Q: The target is a Bacteroidales protein annotated as a predicted metal-binding, possibly nucleic acid-binding protein.

Its sequence: MNCKIGIRGLSNGEHPFHFKVDGSFFEAYESDTVSDAELDINVLITKEPGRMSLDLGITGDVTVKCDRCLADLKIPVDIQVPFSVMFSSYAEDAEEGVSDEVILLDGSSSEIDLGQIIYDYVNLSLPIKKVHPDGECDPEMMEKLKDILK

The starting minibinder: GLLDEYLTPEEREEYERLLREAERGDREAARRFARLQRRAMRRGGPRARRLGAFYDRQVRQLIREVDDPEEFARRFREVDDQFLQRFRELRRQ

The predicted pose of the binder on its target:
């Protein structure tokens, strides 16, 4: 799964990119939480003289196990994150007044790798307790659990 | 506490004060708390920086969505608990 965007030679203005992320992405990251996914990644890079921004959109679903009934649970994902792209190792400068998140690249970078960012944001967006809404757990699994608890 | 290695002594005192005020539903304290936490997380590397920025955004969203101080306090405690759990996970790696 390739989540890299080439930025070499981009003209000033807006540059949209789109790609999909599925369960193989999370398998490659050895996720112990997300077993499958169907995500659309939408990226808008806006380049201006001396300034680059990246708007990341992650939408779709991931599949986890419900903590209550142990059946598959699809969790919707809708993440929108603006980034400032900076060509510097000046991490301290990024602290001093930038309200957006920052992607730091060295001056020789010809691409932005969004893989770790996508992985981290999807995991951060998940609730700590992952359960179906009340009454929506798998009735067959709930019935099996009742038999065990008797 | 848990973030002490990322905070100066003065910042630790402010962190604890802002946390107490935010837990009582003070929305301005919550905004300042999230910014201080985000600043501290920048000192922990790229993944810590992302964690701090993510929860700062969650607090700002909560401020926009919730006017009632008691509901704000409840929701804020949930957001803070989520941050602490994720931070502990980050430290194990």
């Amino acid at each position: 799964m390739n989540c890299k965007i080439g930025i070499r030679g981009l003209s000033n203005g807006e540059h949209p990119f789109h790609f999909k992320v599925d369960g193989s992405f999370f398998e490659a990251y050895e996720s112990d939480t997300v077993s499958d996914a169907e995500l659309d990644i939408n990226v808008l890079i806006t380049k201006e003289p001396g300034r680059m921004s990246l708007d990341l959109g992650i939408t779709g679903d991931v599949t986890v196990k419900c903590d209550r009934c142990l059946a598959d649970l699809k969790i919707p994902v809708d993440i929108q994150v603006p980034f400032s792209v900076m060509f510097s190792s000046y991490a301290e400068d990024a602290e001093e007044g930038v309200s957006d998140e920052v992607i730091l690249l060295d001056g020789s970078s010809s691409e932005i790798d969004l893989g770790q960012i996508i992985y981290d944001y999807v995991n951060l967006s998940l609730p700590i307790k992952k359960v179906h809404p009340d009454g929506e757990c798998d009735p067959e699994m709930m019935e099996k659990l009742k038999d065990i608890l008797k | 506490g848990l973030l002490d290695e990322y905070l100066t002594p003065e910042e630790r005192e402010e962190y604890e004060r802002l946390l107490r005020e935010a837990e009582r539903g003070d929305r301005e304290a919550a905004r300042r708390f999230a910014r201080l936490q985000r600043r501290a997380m920048r000192r922990g590397g790229p993944r810590a920086r992302r964690l701090g920025a993510f929860y700062d955004r969650q607090v700002r969203q909560l401020i926009r969505e919730v006017d009632d101080p008691e509901e704000f306090a409840r929701r804020f405690r949930e957001v803070d608990d989520q941050f602490l759990q994720r931070f502990r996970e980050l430290r194990r790696q």

A: All structures and outcomes here are computed, with each substitution judged from a modelled interface rather than a measurement.

Q: What does R86→S do in the binder's fourth helix?

A: R86 hydrogen-bonds to the backbone of target N123 and L126 and rests against L124 and I128. The variant is a poorer predicted binder, so the starting design remains the reference. No reliable pose emerges, probably because serine is too short to reach that backbone.

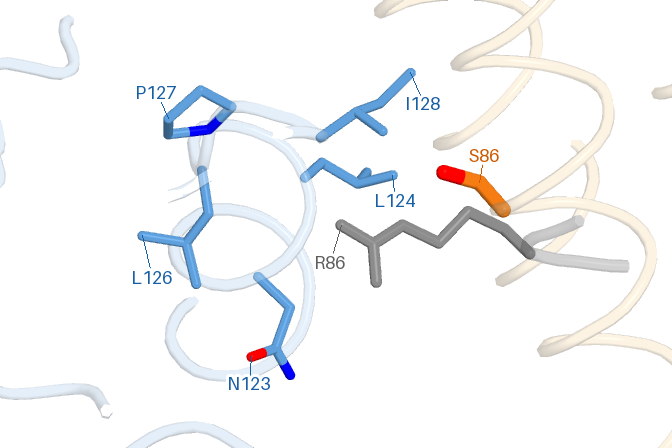
R86→S beside target N123, L124 and I128, with the old side chain gray, the new one orange and target residues blue. Each close-up shows one of several predicted models, with close polar atoms joined by dashes; the text counts only contacts that most of the models share.

Q: What about R47→N, L51→V and Q82→I together?

A: In helix 3, R47 forms a salt bridge with target D120 and L51 grazes target L124; in helix 4, Q82 lies against target I128. The combination makes a poorer predicted binder, with no dependable placement. Losing the charge pair may matter, but the three effects cannot be separated.

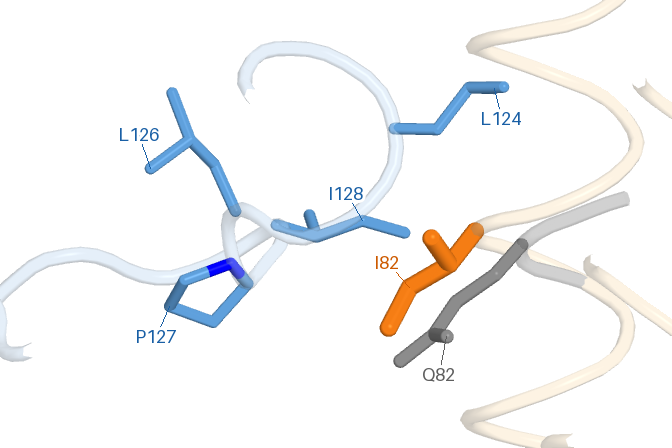
Q82→I with target L124, L126, P127 and I128.

Q: And R42→K, in helix 2?

A: R42 only brushes target E95 and V98. Predicted binding is about the same, and the reference stays. Lysine still skims target E95, and presumably either positive side chain suits this loose contact with an acidic patch.

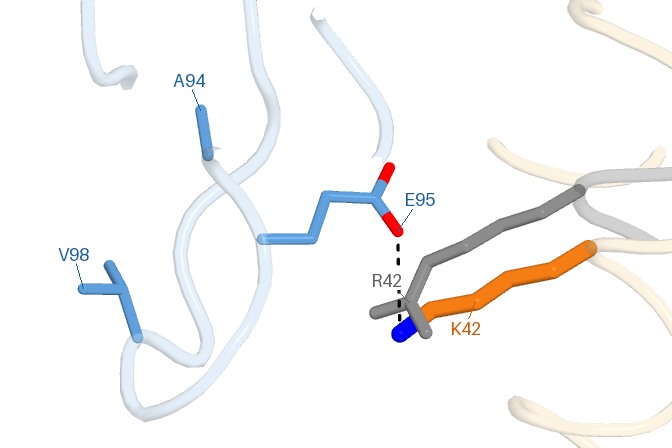
R42→K with target A94, E95 and V98.

Q: How do R43→N, L51→V and R86→V fare?

A: R43, in helix 2, has no consistent partner, L51 lightly meets target L124, and R86 bonds to the backbone of target N123 and L126. This is a poorer predicted binder whose position is uncertain. Valine cannot make arginine's side-chain hydrogen bonds, a plausible cause, though the other substitutions may contribute.

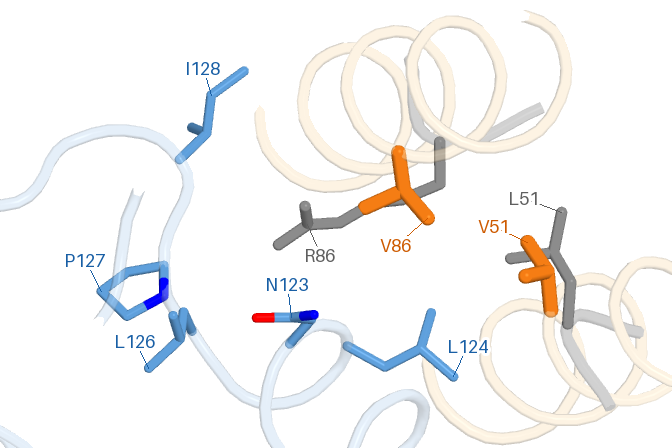
R86→V and L51→V with target N123, L124, L126 and I128.

Q: What happens with R50→M, A53→H and Q82→W?

A: In helix 3, R50 lies against target I117 and Y121 and pairs with D120, while A53 touches target E101. Q82 meets target I128. The variant is a comparable predicted binder and is not kept.

The pose shifts. M50 contacts target D120, Y121 and L124, H53 grazes target V98, and W82 covers target L124 and I128. Binder Q58 and V79 also reach target I128, but binder R38 and R86 lose their backbone bonds to target S99 and N123, respectively. Added nonpolar contact may offset the lost polar links.

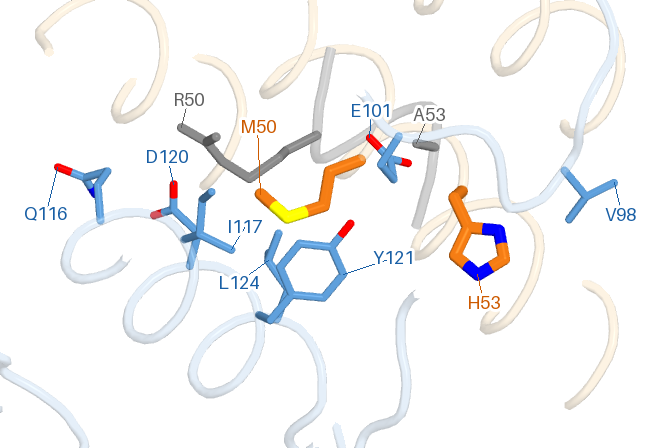
R50→M and A53→H with target V98, E101, D120, Y121 and L124.

Q: What does R47→H do alone?

A: It replaces the arginine paired with target D120, and the result is a poorer predicted binder without a trustworthy pose. Histidine is shorter and mostly uncharged, so it probably cannot sustain the salt bridge.

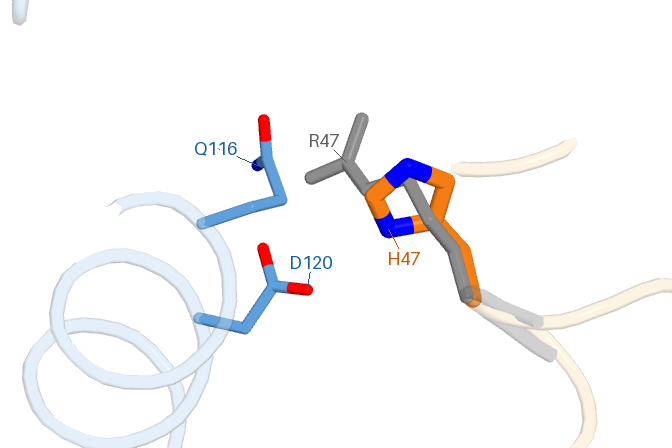
R47→H with target Q116 and D120.

Q: And F54→Q, in helix 3?

A: F54 nestles against target Y121, L124 and S125. With glutamine, the design is a poorer predicted binder and has no settled placement. A flexible, polar amide is likely an inadequate replacement for a ring on this largely hydrophobic patch.

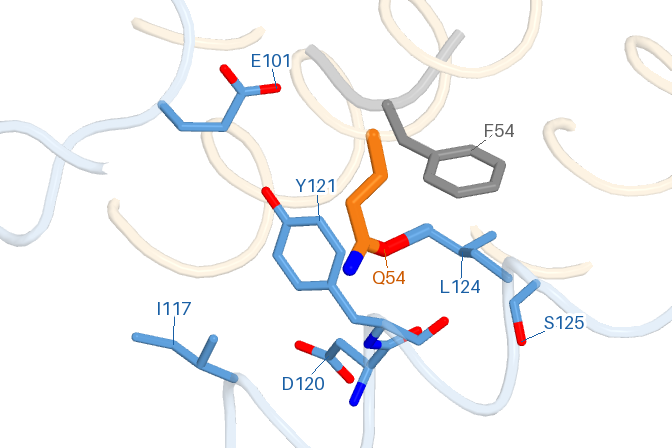
F54→Q with target Y121, L124 and S125.

Q: What comes of E13→R, R42→F and R86→E?

A: E13, in helix 1, makes no regular contact, R42 skims target E95 and V98, and R86 bonds to the backbone of target N123 and L126. The variant is a poorer predicted binder, and its contacts are unresolved. Glutamate cannot donate hydrogen bonds to backbone carbonyls, which may explain part of the loss, but no substitution is isolated here.

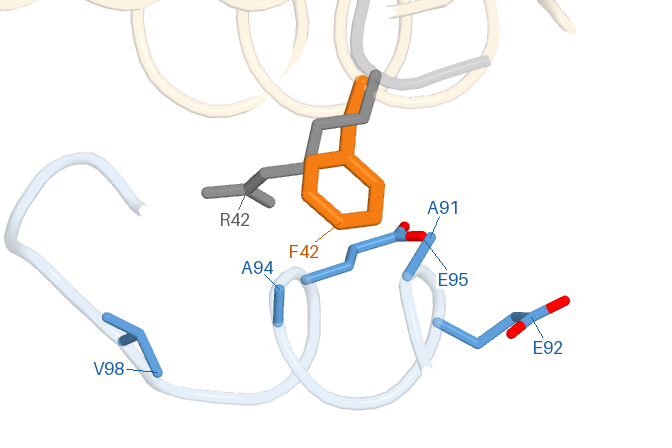
R42→F, laid onto the reference's pose, with target E92, E95 and V98.

Q: What about L51→I?

A: L51 sits just within reach of target L124. The variant is neither a better nor a poorer predicted binder, so leucine stays. Isoleucine fits more closely against target L124, but that extra contact apparently adds little.

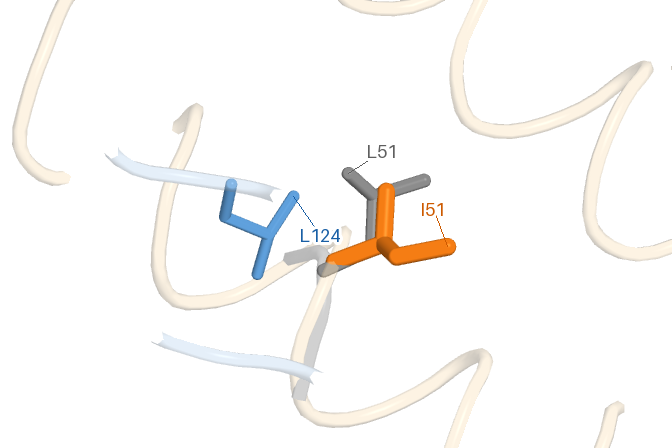
L51→I with target L124.

Q: How does R43→Y turn out?

A: R43 has no persistent contact with the target in the reference. Even so, tyrosine gives a poorer predicted binder that cannot be placed reliably. The contacts do not explain this, although losing a positive charge near an acidic stretch of the target might contribute.

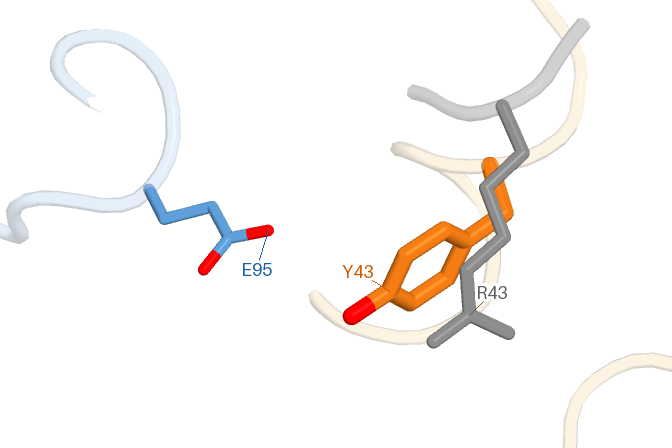
R43→Y with target E95.

Q: And A53→Y?

A: The small A53 side chain touches only target E101. This variant is a better predicted binder and becomes the reference. Y53 spreads across target V81, D100, E101 and Y121. Helix 2 gains links too: binder R38 bonds to the backbone of target V98, and binder R39 and R42 form salt bridges with target E96. The ring probably fills space that alanine leaves empty, and may steady the neighbouring target loop.

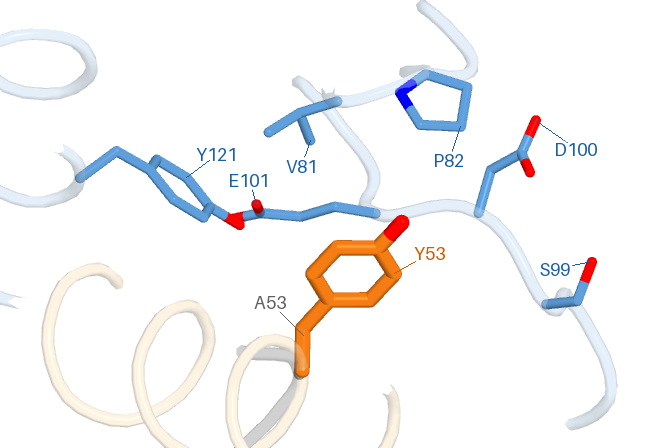
A53→Y with target V81, D100, E101 and Y121.

Q: What does Y53→F do from there?

A: It removes the hydroxyl from the ring touching target V81, D100, E101 and Y121. Predicted binding is essentially unchanged, and Y53 is retained. F53 contacts only target D100 and E101. Binder R50 gains a salt bridge to target E101, while binder R39 loses its bridge to target E96, and binder R38 and R57 lose backbone bonds to target D100 and Q80, respectively. The ring, more than the hydroxyl, seems to supply the benefit.

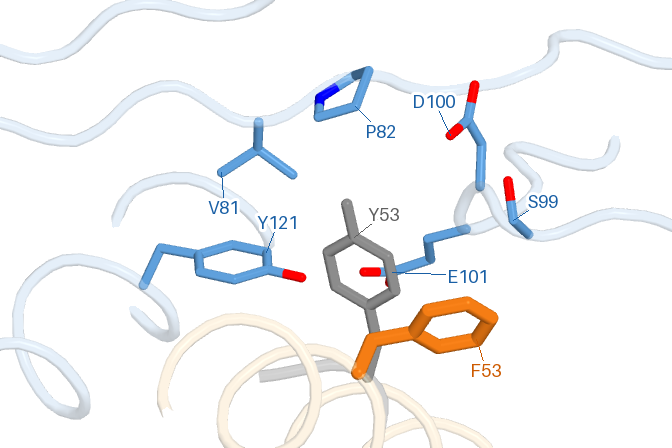
Y53→F with target V81, D100, E101 and Y121.

Q: How about R42→F, F54→W and Q85→N?

A: R42 now lies along target E95 and pairs with E96. F54 meets target L124 and S125, and Q85, in helix 4, touches target I128. Together the substitutions make a far poorer predicted binder, with no credible pose. Phenylalanine gives up a salt bridge, tryptophan may be too bulky, and asparagine has less reach; any of these could be responsible.

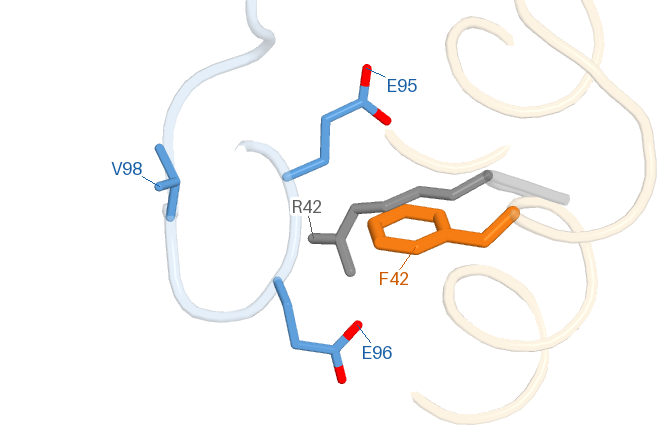
R42→F with target E95, E96 and V98.

Q: What is the effect of R47→K?

A: R47 both leans on target D120 and forms a salt bridge with it. Lysine yields a better predicted binder, which becomes the reference, with Y53 carried along. K47 keeps the bridge and adds no partner, so the contacts leave the gain unexplained. Set beside the histidine variant, it suggests that this position needs a positive charge.

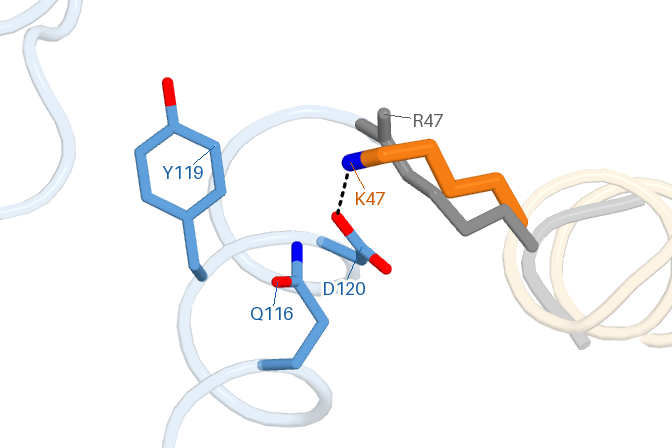
R47→K with target Q116, Y119 and D120.

Q: And F54→Y, Q61→A and Q85→V together?

A: In this reference, F54 rests on target L124, Q61 in helix 3 has no stable partner, and Q85 contacts target I128. The variant is a better predicted binder, and all three substitutions enter the reference.

Y54 lies against target Y121 and L124 and hydrogen-bonds to the latter's backbone. A61 remains unengaged, V85 keeps the contact with target I128, and binder R86 picks up a backbone bond to target N123. Tyrosine's added bond and valine's nonpolar surface are both plausible benefits, but neither can be credited alone.

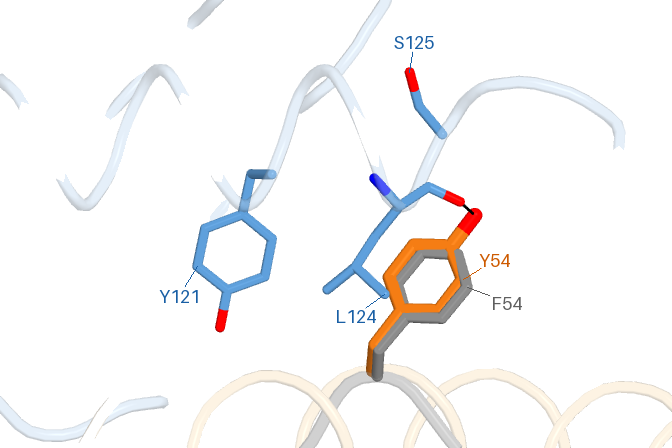
F54→Y with target Y121, L124 and S125.

Q: What does R38→A do, in helix 2?

A: R38 hydrogen-bonds to the backbone of target loop residues V98, S99 and D100. Without it, the design is a far poorer predicted binder, so the reference stands. A38 makes no lasting contact, binder R42 loses its bridge to target E96, and binder Y54 loses its bond to target L124. Arginine probably anchors the loop in a way that supports the wider interface.

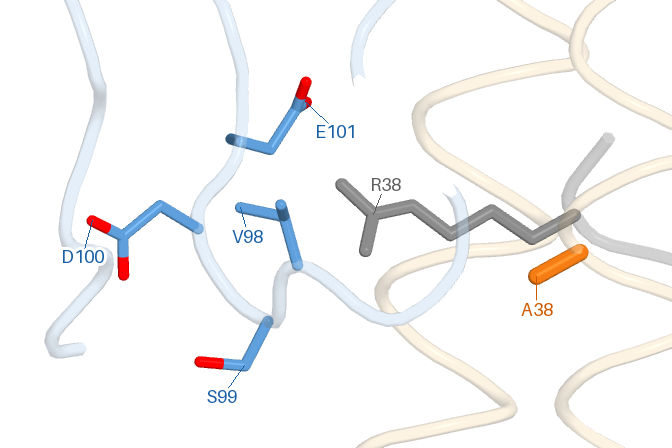
R38→A with target V98, S99, D100 and E101.

Q: Which design comes out best overall?

A: The one carrying R47→K, A53→Y, F54→Y, Q61→A and Q85→V. It is a far better predicted binder than the start, and its interface is modelled with confidence.

Its sequence: GLLDEYLTPEEREEYERLLREAERGDREAARRFARLQRRAMRRGGPKARRLGYYYDRQVRALIREVDDPEEFARRFREVDDQFLVRFRELRRQ

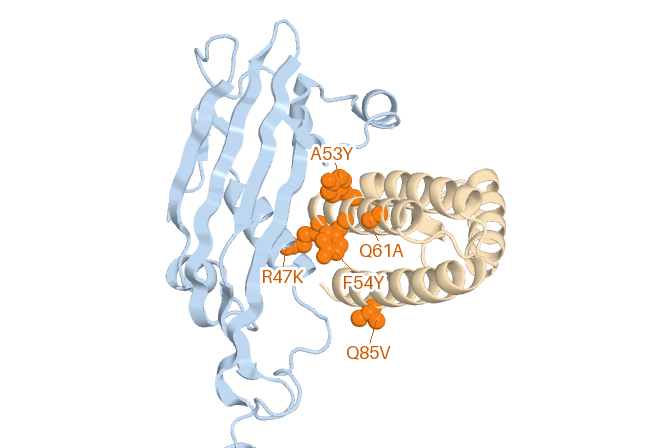
The whole final complex, with the target pale blue, the binder pale orange and side chains that differ from the start as orange spheres.

Q: What does this target want from a binder?

A: The predictions favor two arginines that hydrogen-bond to its backbone: binder R38 at target V98, S99 and D100, and binder R86 at target N123, L124 and L126. Between them, they favor aromatic rings on helix 3. Tyrosine or phenylalanine serves at position 53, against target D100 and E101, and the best design has tyrosine at 54, against target Y121 and L124. Binder Q82 and V85 add contact with target I128, though neither position is varied alone.

They also favor positive charge facing the target's acidic surface. At binder position 47, opposite target D120, lysine is preferred to arginine. Binder R50 shares that partner, although one combined variant tolerates its replacement. In the final model, binder R39, R42, R43 and R49 form salt bridges across the target's E92, E95 and E96 patch.

The predictions argue against small side chains at binder positions 38 and 86, histidine at 47, glutamine at 54 and tyrosine at 43. Phenylalanine at 42 and tryptophan at 54 are suspect too, but appear only alongside other substitutions.